Side-chain swaps in a nanobody against a SocA-like Panacea domain protein

The starting design was a 122-residue nanobody that sat with all three CDR loops against an antitoxin SocA-like Panacea domain-containing protein from Bacteroidales. All structures and binding effects described here were computed, not measured.

Target sequence: MKTIDQILKIKAVVLYILKAFPEGVDYIHLFKVMYFAQQDQLKEYGLPIMYDTFVARKHGPVPALTYKVLRGIEGKADLSSPELKDFADSLNIAISQDGHQLVLASKNAECDMDELSVADVKMLNKWIEKCKDVESFDLSDKSHEDRAWKRAKRQADKTGEDSKITMYDMAAAAGASKDMLCVIRDRQSVQKALSWI

Starting design: ELQLVESGGGLVQAGGSLTVSCAASGRTISTYIMAWSRQAPGKERELVAGISDNGLTKYADTVKGRFTISRDNAKNTLYLQMNSLKPEDTAMYYCAANDDGGLLNPDDYDYWGQGTQVTVSG

Backbone model:
Amino acid sequence: MKTIDQILKIKAVVLYILKAFPEGVDYIHLFKVMYFAQQDQLKEYGLPIMYDTFVARKHGPVPALTYKVLRGIEGKADLSSPELKDFADSLNIAISQDGHQLVLASKNAECDMDELSVADVKMLNKWIEKCKDVESFDLSDKSHEDRAWKRAKRQADKTGEDSKITMYDMAAAAGASKDMLCVIRDRQSVQKALSWI
Amino acid sequence: ELQLVESGGGLVQAGGSLTVSCAASGRTISTYIMAWSRQAPGKERELVAGISDNGLTKYADTVKGRFTISRDNAKNTLYLQMNSLKPEDTAMYYCAANDDGGLLNPDDYDYWGQGTQVTVSG
Repeated sequence: MKTIDQILKIKAVVLYILKAFPEGVDYIHLFKVMYFAQQDQLKEYGLPIMYDTFVARKHGPVPALTYKVLRGIEGKADLSSPELKDFADSLNIAISQDGHQLVLASKNAECDMDELSVADVKMLNKWIEKCKDVESFDLSDKSHEDRAWKRAKRQADKTGEDSKITMYDMAAAAGASKDMLCVIRDRQSVQKALSWI
Repeated sequence: ELQLVESGGGLVQAGGSLTVSCAASGRTISTYIMAWSRQAPGKERELVAGISDNGLTKYADTVKGRFTISRDNAKNTLYLQMNSLKPEDTAMYYCAANDDGGLLNPDDYDYWGQGTQVTVSG
């Protein structure tokens, strides 16, 4: 998958979620909707919604590319590439302080619905509804029950570096069938082989 | 609000040792990742040592085996013991902290001190 196609899909996902929170959304809600929707999509269909890498952090899974871009918008990360700078600019979001949390609000950004399948939209809507009325630190605590997060967090605790939560582990933790886990594993092997081309 | 103040810098001969400290106030550091960064004149800032809230340490290759990061949560203080100092270790040394992140990733640190100067003469 080309980097621009990855960015366009992540952008559509983020903006879709922000539209559902017109008063703004904190980082924990945004990231947990993204994670749980991705996990559920992998369990049901064997494909991700977006090709961001989730890493295990203290407050749960974090989409690494999305987080770096948001940190760049805060002025706290160096966005080294023109593509990441363009991505940050095109999100057209404001970040403000609300008590102890940072809150993201769309300034007037439009979600490109052509990037989102019917299945993507259904999963995003499902997890927006399940997360929106849950307190941020309760969402964090719920994500700590996830075996995929636990496995990656133990590795991160041993190395002092972020550890990836694999798509296989996300699906397995959600209770995907053995047949679906084989599909996910086989797709990863084919994708790895095709990257030589 | 977490505040970080470094101290203990100074002039030291090559081959010598020095300990710098970082006093934290406003919040306890017990759940924070902490790091030491340095910046020499005309050079980019580099993270040299990091320590997690559970005591795991990481070091840049340039200082591994010579520097030791440690923390005393009861005193709300971070330390860097620097041994076998070289002239190229001359820099302003900064304390950094955050809730979580990669220990040697500067983008993951929100809180920074003002720095303490370490000068190693040849």

Residues are numbered sequentially along each chain, not by an antibody scheme. In CDR3, Asp99, Asp100, Asp107, Asp108 and Asp110 faced a basic target surface comprising Arg57, Lys58, His59, Arg71 and Lys76. Binder Thr31 and Asp53 also engaged target Lys58, while binder Leu56, Lys58 and Leu103 lay along target Thr159 to Glu161. Each step was compared with the working design, the best so far, and only swaps that ranked higher were kept.

D108N, in CDR3, left predicted binding unchanged. Asp108 had formed a salt bridge with target Arg57 but lay near the like-charged Asp162, whereas asparagine hydrogen-bonded to both. Lost attraction and relieved repulsion may have cancelled.

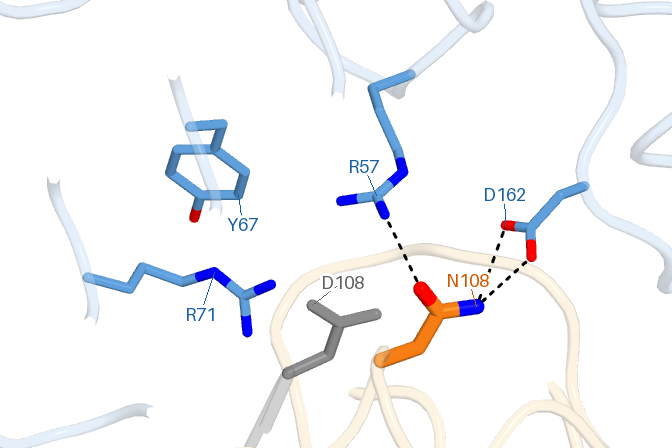
D108N beside target Arg57 and Asp162, with the old side chain gray, the new one orange and target residues blue. Throughout, dashed lines are the polar contacts of just the one model drawn; only those that persist from model to model count as bonds in the text.

L56V, in CDR2, ranked about the same. Leucine had rested against target Thr159, while the shorter valine only grazed Asp157 and Lys158, suggesting that this packing contributed little.

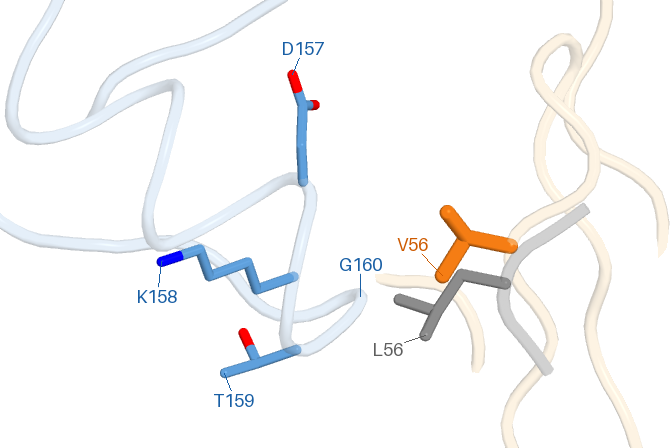
L56V with target Asp157, Lys158 and Thr159.

K58L, in the binder's CDR2, was computed to be neutral. Leucine kept the contact with target Gly160 but gave up the salt bridge to Glu161, a loss that nonpolar packing may have offset.

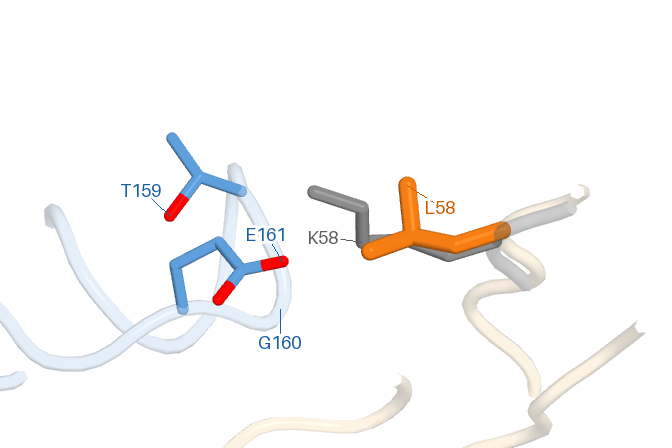
Binder K58L near target Gly160 and Glu161.

L56Q was predicted to weaken binding. Glutamine left target Thr159 for Asp157 and Lys158, hydrogen-bonding to the latter's backbone. Since valine had shifted similarly without penalty, the cost may have come from partly burying a polar amide.

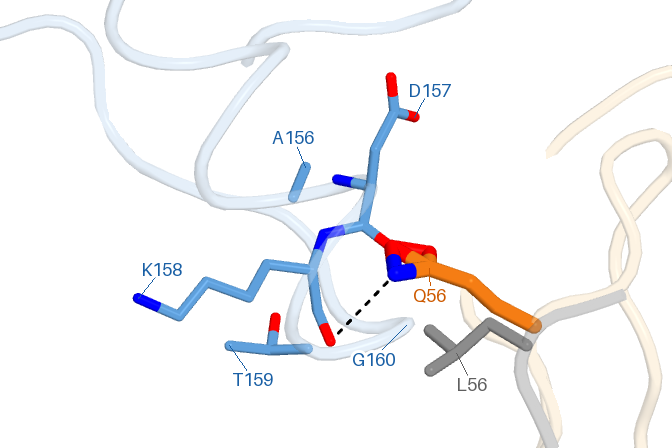
L56Q alongside target Ala156 to Gly160.

D99Q, in CDR3, made no difference to the ranking. The backbone hydrogen bond to target Lys58 survived, while the salt bridge to it and the hydrogen bond to His59 disappeared, so these two appeared dispensable.

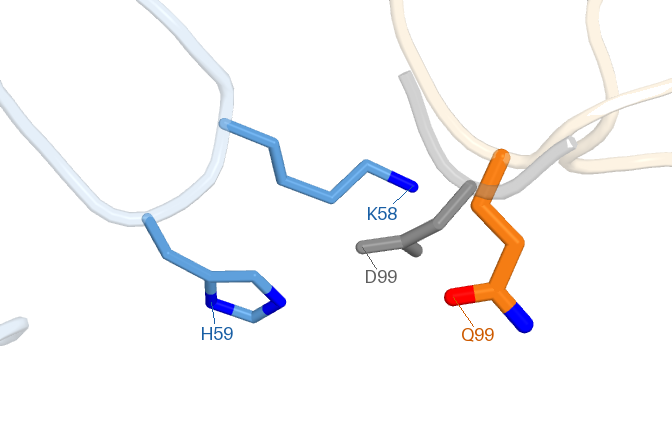
D99Q with target Lys58 and His59.

N98A improved predicted binding and entered the working design. Neither residue at this CDR3 position made lasting contact with the target, so the contacts did not explain the gain; an effect on loop shape was possible.

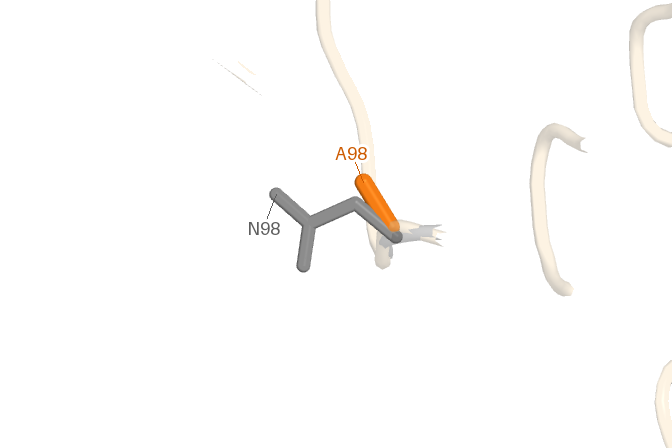
N98A, with no target residue near enough to be drawn.

G102W made the design far less likely to bind, by the model. This CDR3 glycine had only brushed target Arg57 and Gly160, and with tryptophan the complex could not be modelled reliably. The rigid indole may not have fitted there.

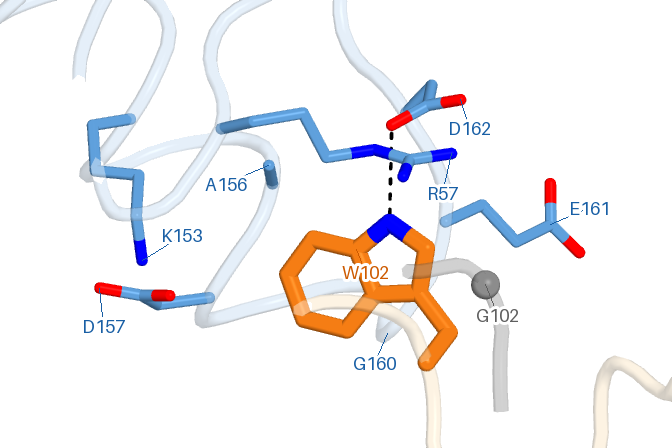
G102W near target Arg57, Gly160 and Asp162.

D108Y was computed to be strongly unfavorable. Tyrosine lay against target Arg57, Tyr67 and Asp162 and hydrogen-bonded to Asp162, but the Arg57 salt bridge was gone. So were those from binder Asp53 to target Lys58 and binder Asp110 to target Lys76, suggesting that the ring disturbed the wider interface.

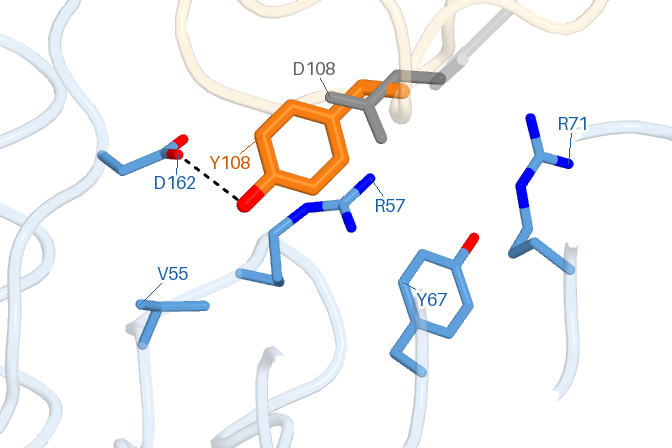
D108Y among target Arg57, Tyr67 and Asp162.

With D107V, predicted binding was reduced. Like aspartate, valine touched target Ala77 and hydrogen-bonded to Arg71 through its backbone. The contacts thus offered no explanation, although a negative charge may have suited this basic region.

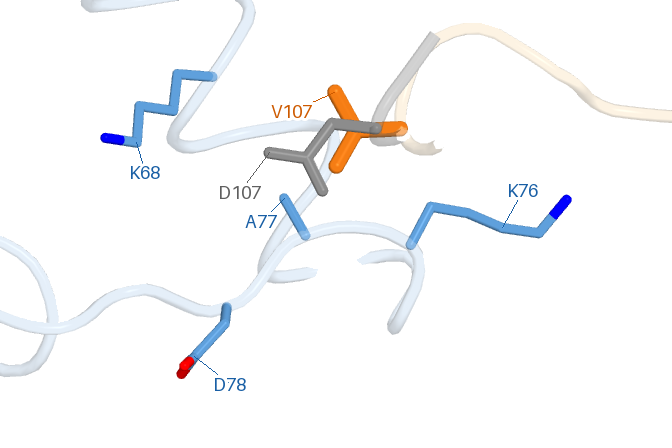
D107V with target Lys68, Lys76 and Ala77.

D53Y, in CDR2, was predicted to strengthen binding and was kept alongside N98A. Tyrosine exchanged a salt bridge with target Lys58 for packing against it and hydrogen-bonded to target Lys153, which also paired with binder Asp100. A ring against one lysine's aliphatic stem and a hydroxyl reaching the other plausibly accounted for the gain.

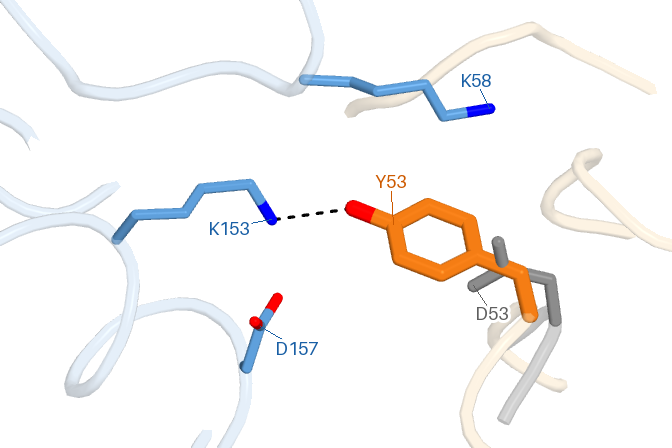
D53Y near target Lys58 and Lys153.

G102R ranked higher and joined the working design. Where glycine had skimmed target Gly160 to Asp162, arginine lay against Glu161 and Asp162 and formed a salt bridge with the latter, despite the nearby positive Arg57. Binder Asp108 also lost its close approach to Asp162. Unlike tryptophan, a flexible cation apparently suited this acidic patch.

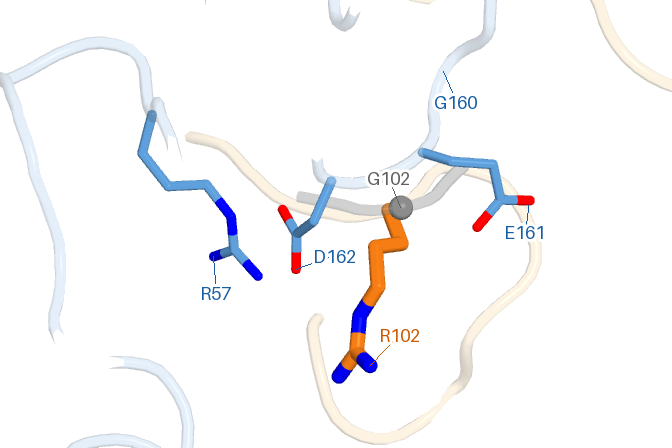
G102R with target Arg57, Glu161 and Asp162.

D108N, tried again on the updated working design, ranked lower. The salt bridge to target Arg57 gave way to a hydrogen bond from the binder backbone to Arg71. With the repulsion from target Asp162 already relieved, removing the charge presumably no longer brought any compensation.

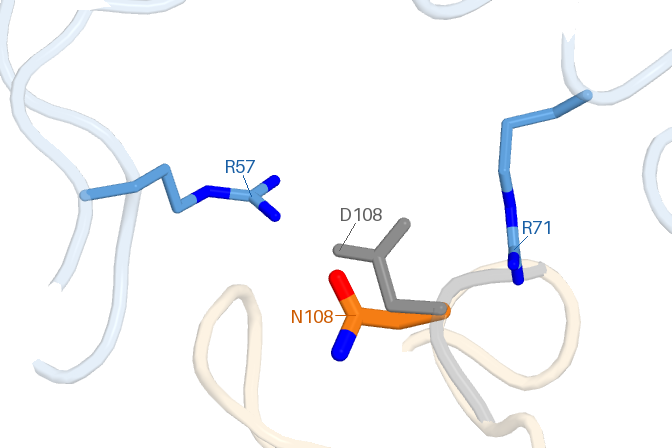
D108N beside target Arg57 and Arg71.

K58H in the binder greatly reduced predicted binding. Histidine contacted target Lys158 to Gly160 but lost the Glu161 salt bridge. Leucine had lost that bridge harmlessly in an earlier background, so changes across CDR2 may have mattered too: binder Asn54 lost its hydrogen bond to the target Asp157 backbone, and Leu56 slipped off target Thr159.

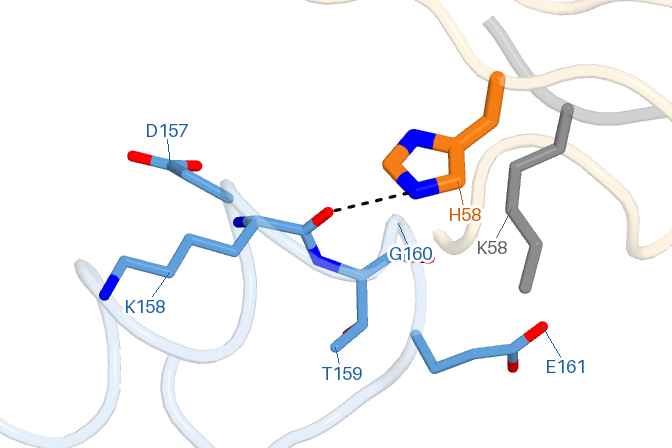
Binder K58H alongside target Asp157 to Glu161.

D100Q was predicted to weaken binding sharply. Glutamine retained the packing and hydrogen bond with target Lys58, and added contacts with Arg57 and the His59 backbone. These changes did not explain the drop, which may have reflected the loss of negative charge among basic residues.

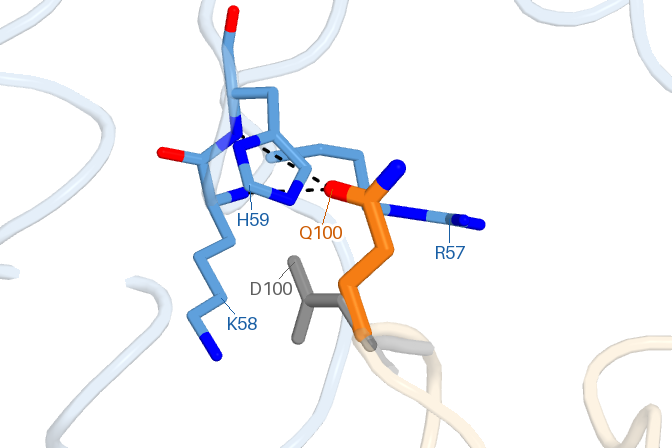
D100Q with target Arg57, Lys58 and His59.

D107W was computed to be unfavorable. Tryptophan kept the backbone hydrogen bond to target Arg71 and extended the packing from Ala77 to Lys76 and Asp78. As with valine, nonpolar surface seemed a poor substitute for the carboxylate.

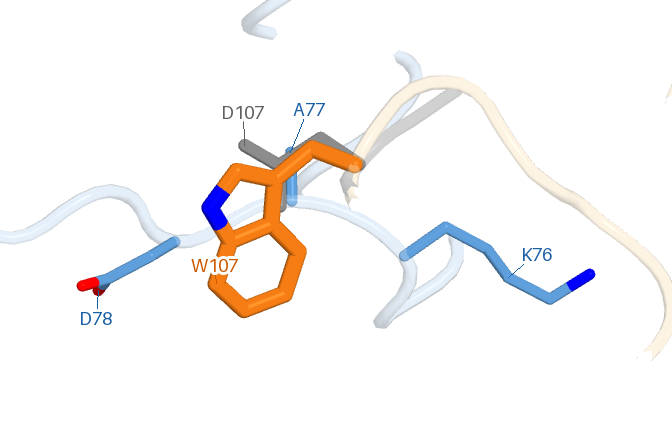
D107W near target Lys76, Ala77 and Asp78.

The best design overall carried D53Y/N98A/G102R. It ranked far higher than the start, and its interface was predicted with confidence.

Final design: ELQLVESGGGLVQAGGSLTVSCAASGRTISTYIMAWSRQAPGKERELVAGISYNGLTKYADTVKGRFTISRDNAKNTLYLQMNSLKPEDTAMYYCAAADDGRLLNPDDYDYWGQGTQVTVSG

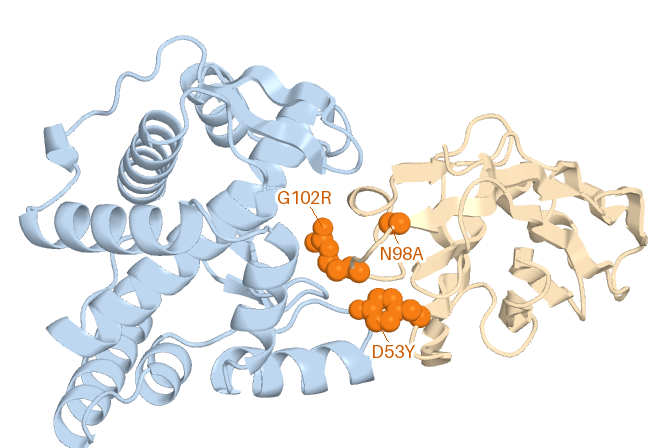
The whole final complex, with the target pale blue, the binder pale orange and the D53Y/N98A/G102R side chains as orange spheres.

The predictions favored a binder that matched the target's charges locally. In CDR3, this meant aspartates at 100, 107 and 108 facing the basic surface, arginine at 102 against target Glu161 and Asp162, and alanine at the noncontacting position 98. In CDR2, they favored tyrosine at 53, spanning target Lys58 and Lys153. Binder Thr31, Asn54, Leu103 and Asp110 also carried contacts but were not varied. Valine at binder position 56, leucine at 58 and glutamine at 99 were each tolerated in the starting design. The predictions argued against glutamine at 56, histidine at 58, bulky aromatics at 102, 107 or 108, and neutralizing 100, 107 or, in the improved design, 108, even where the replacement touched more of the target.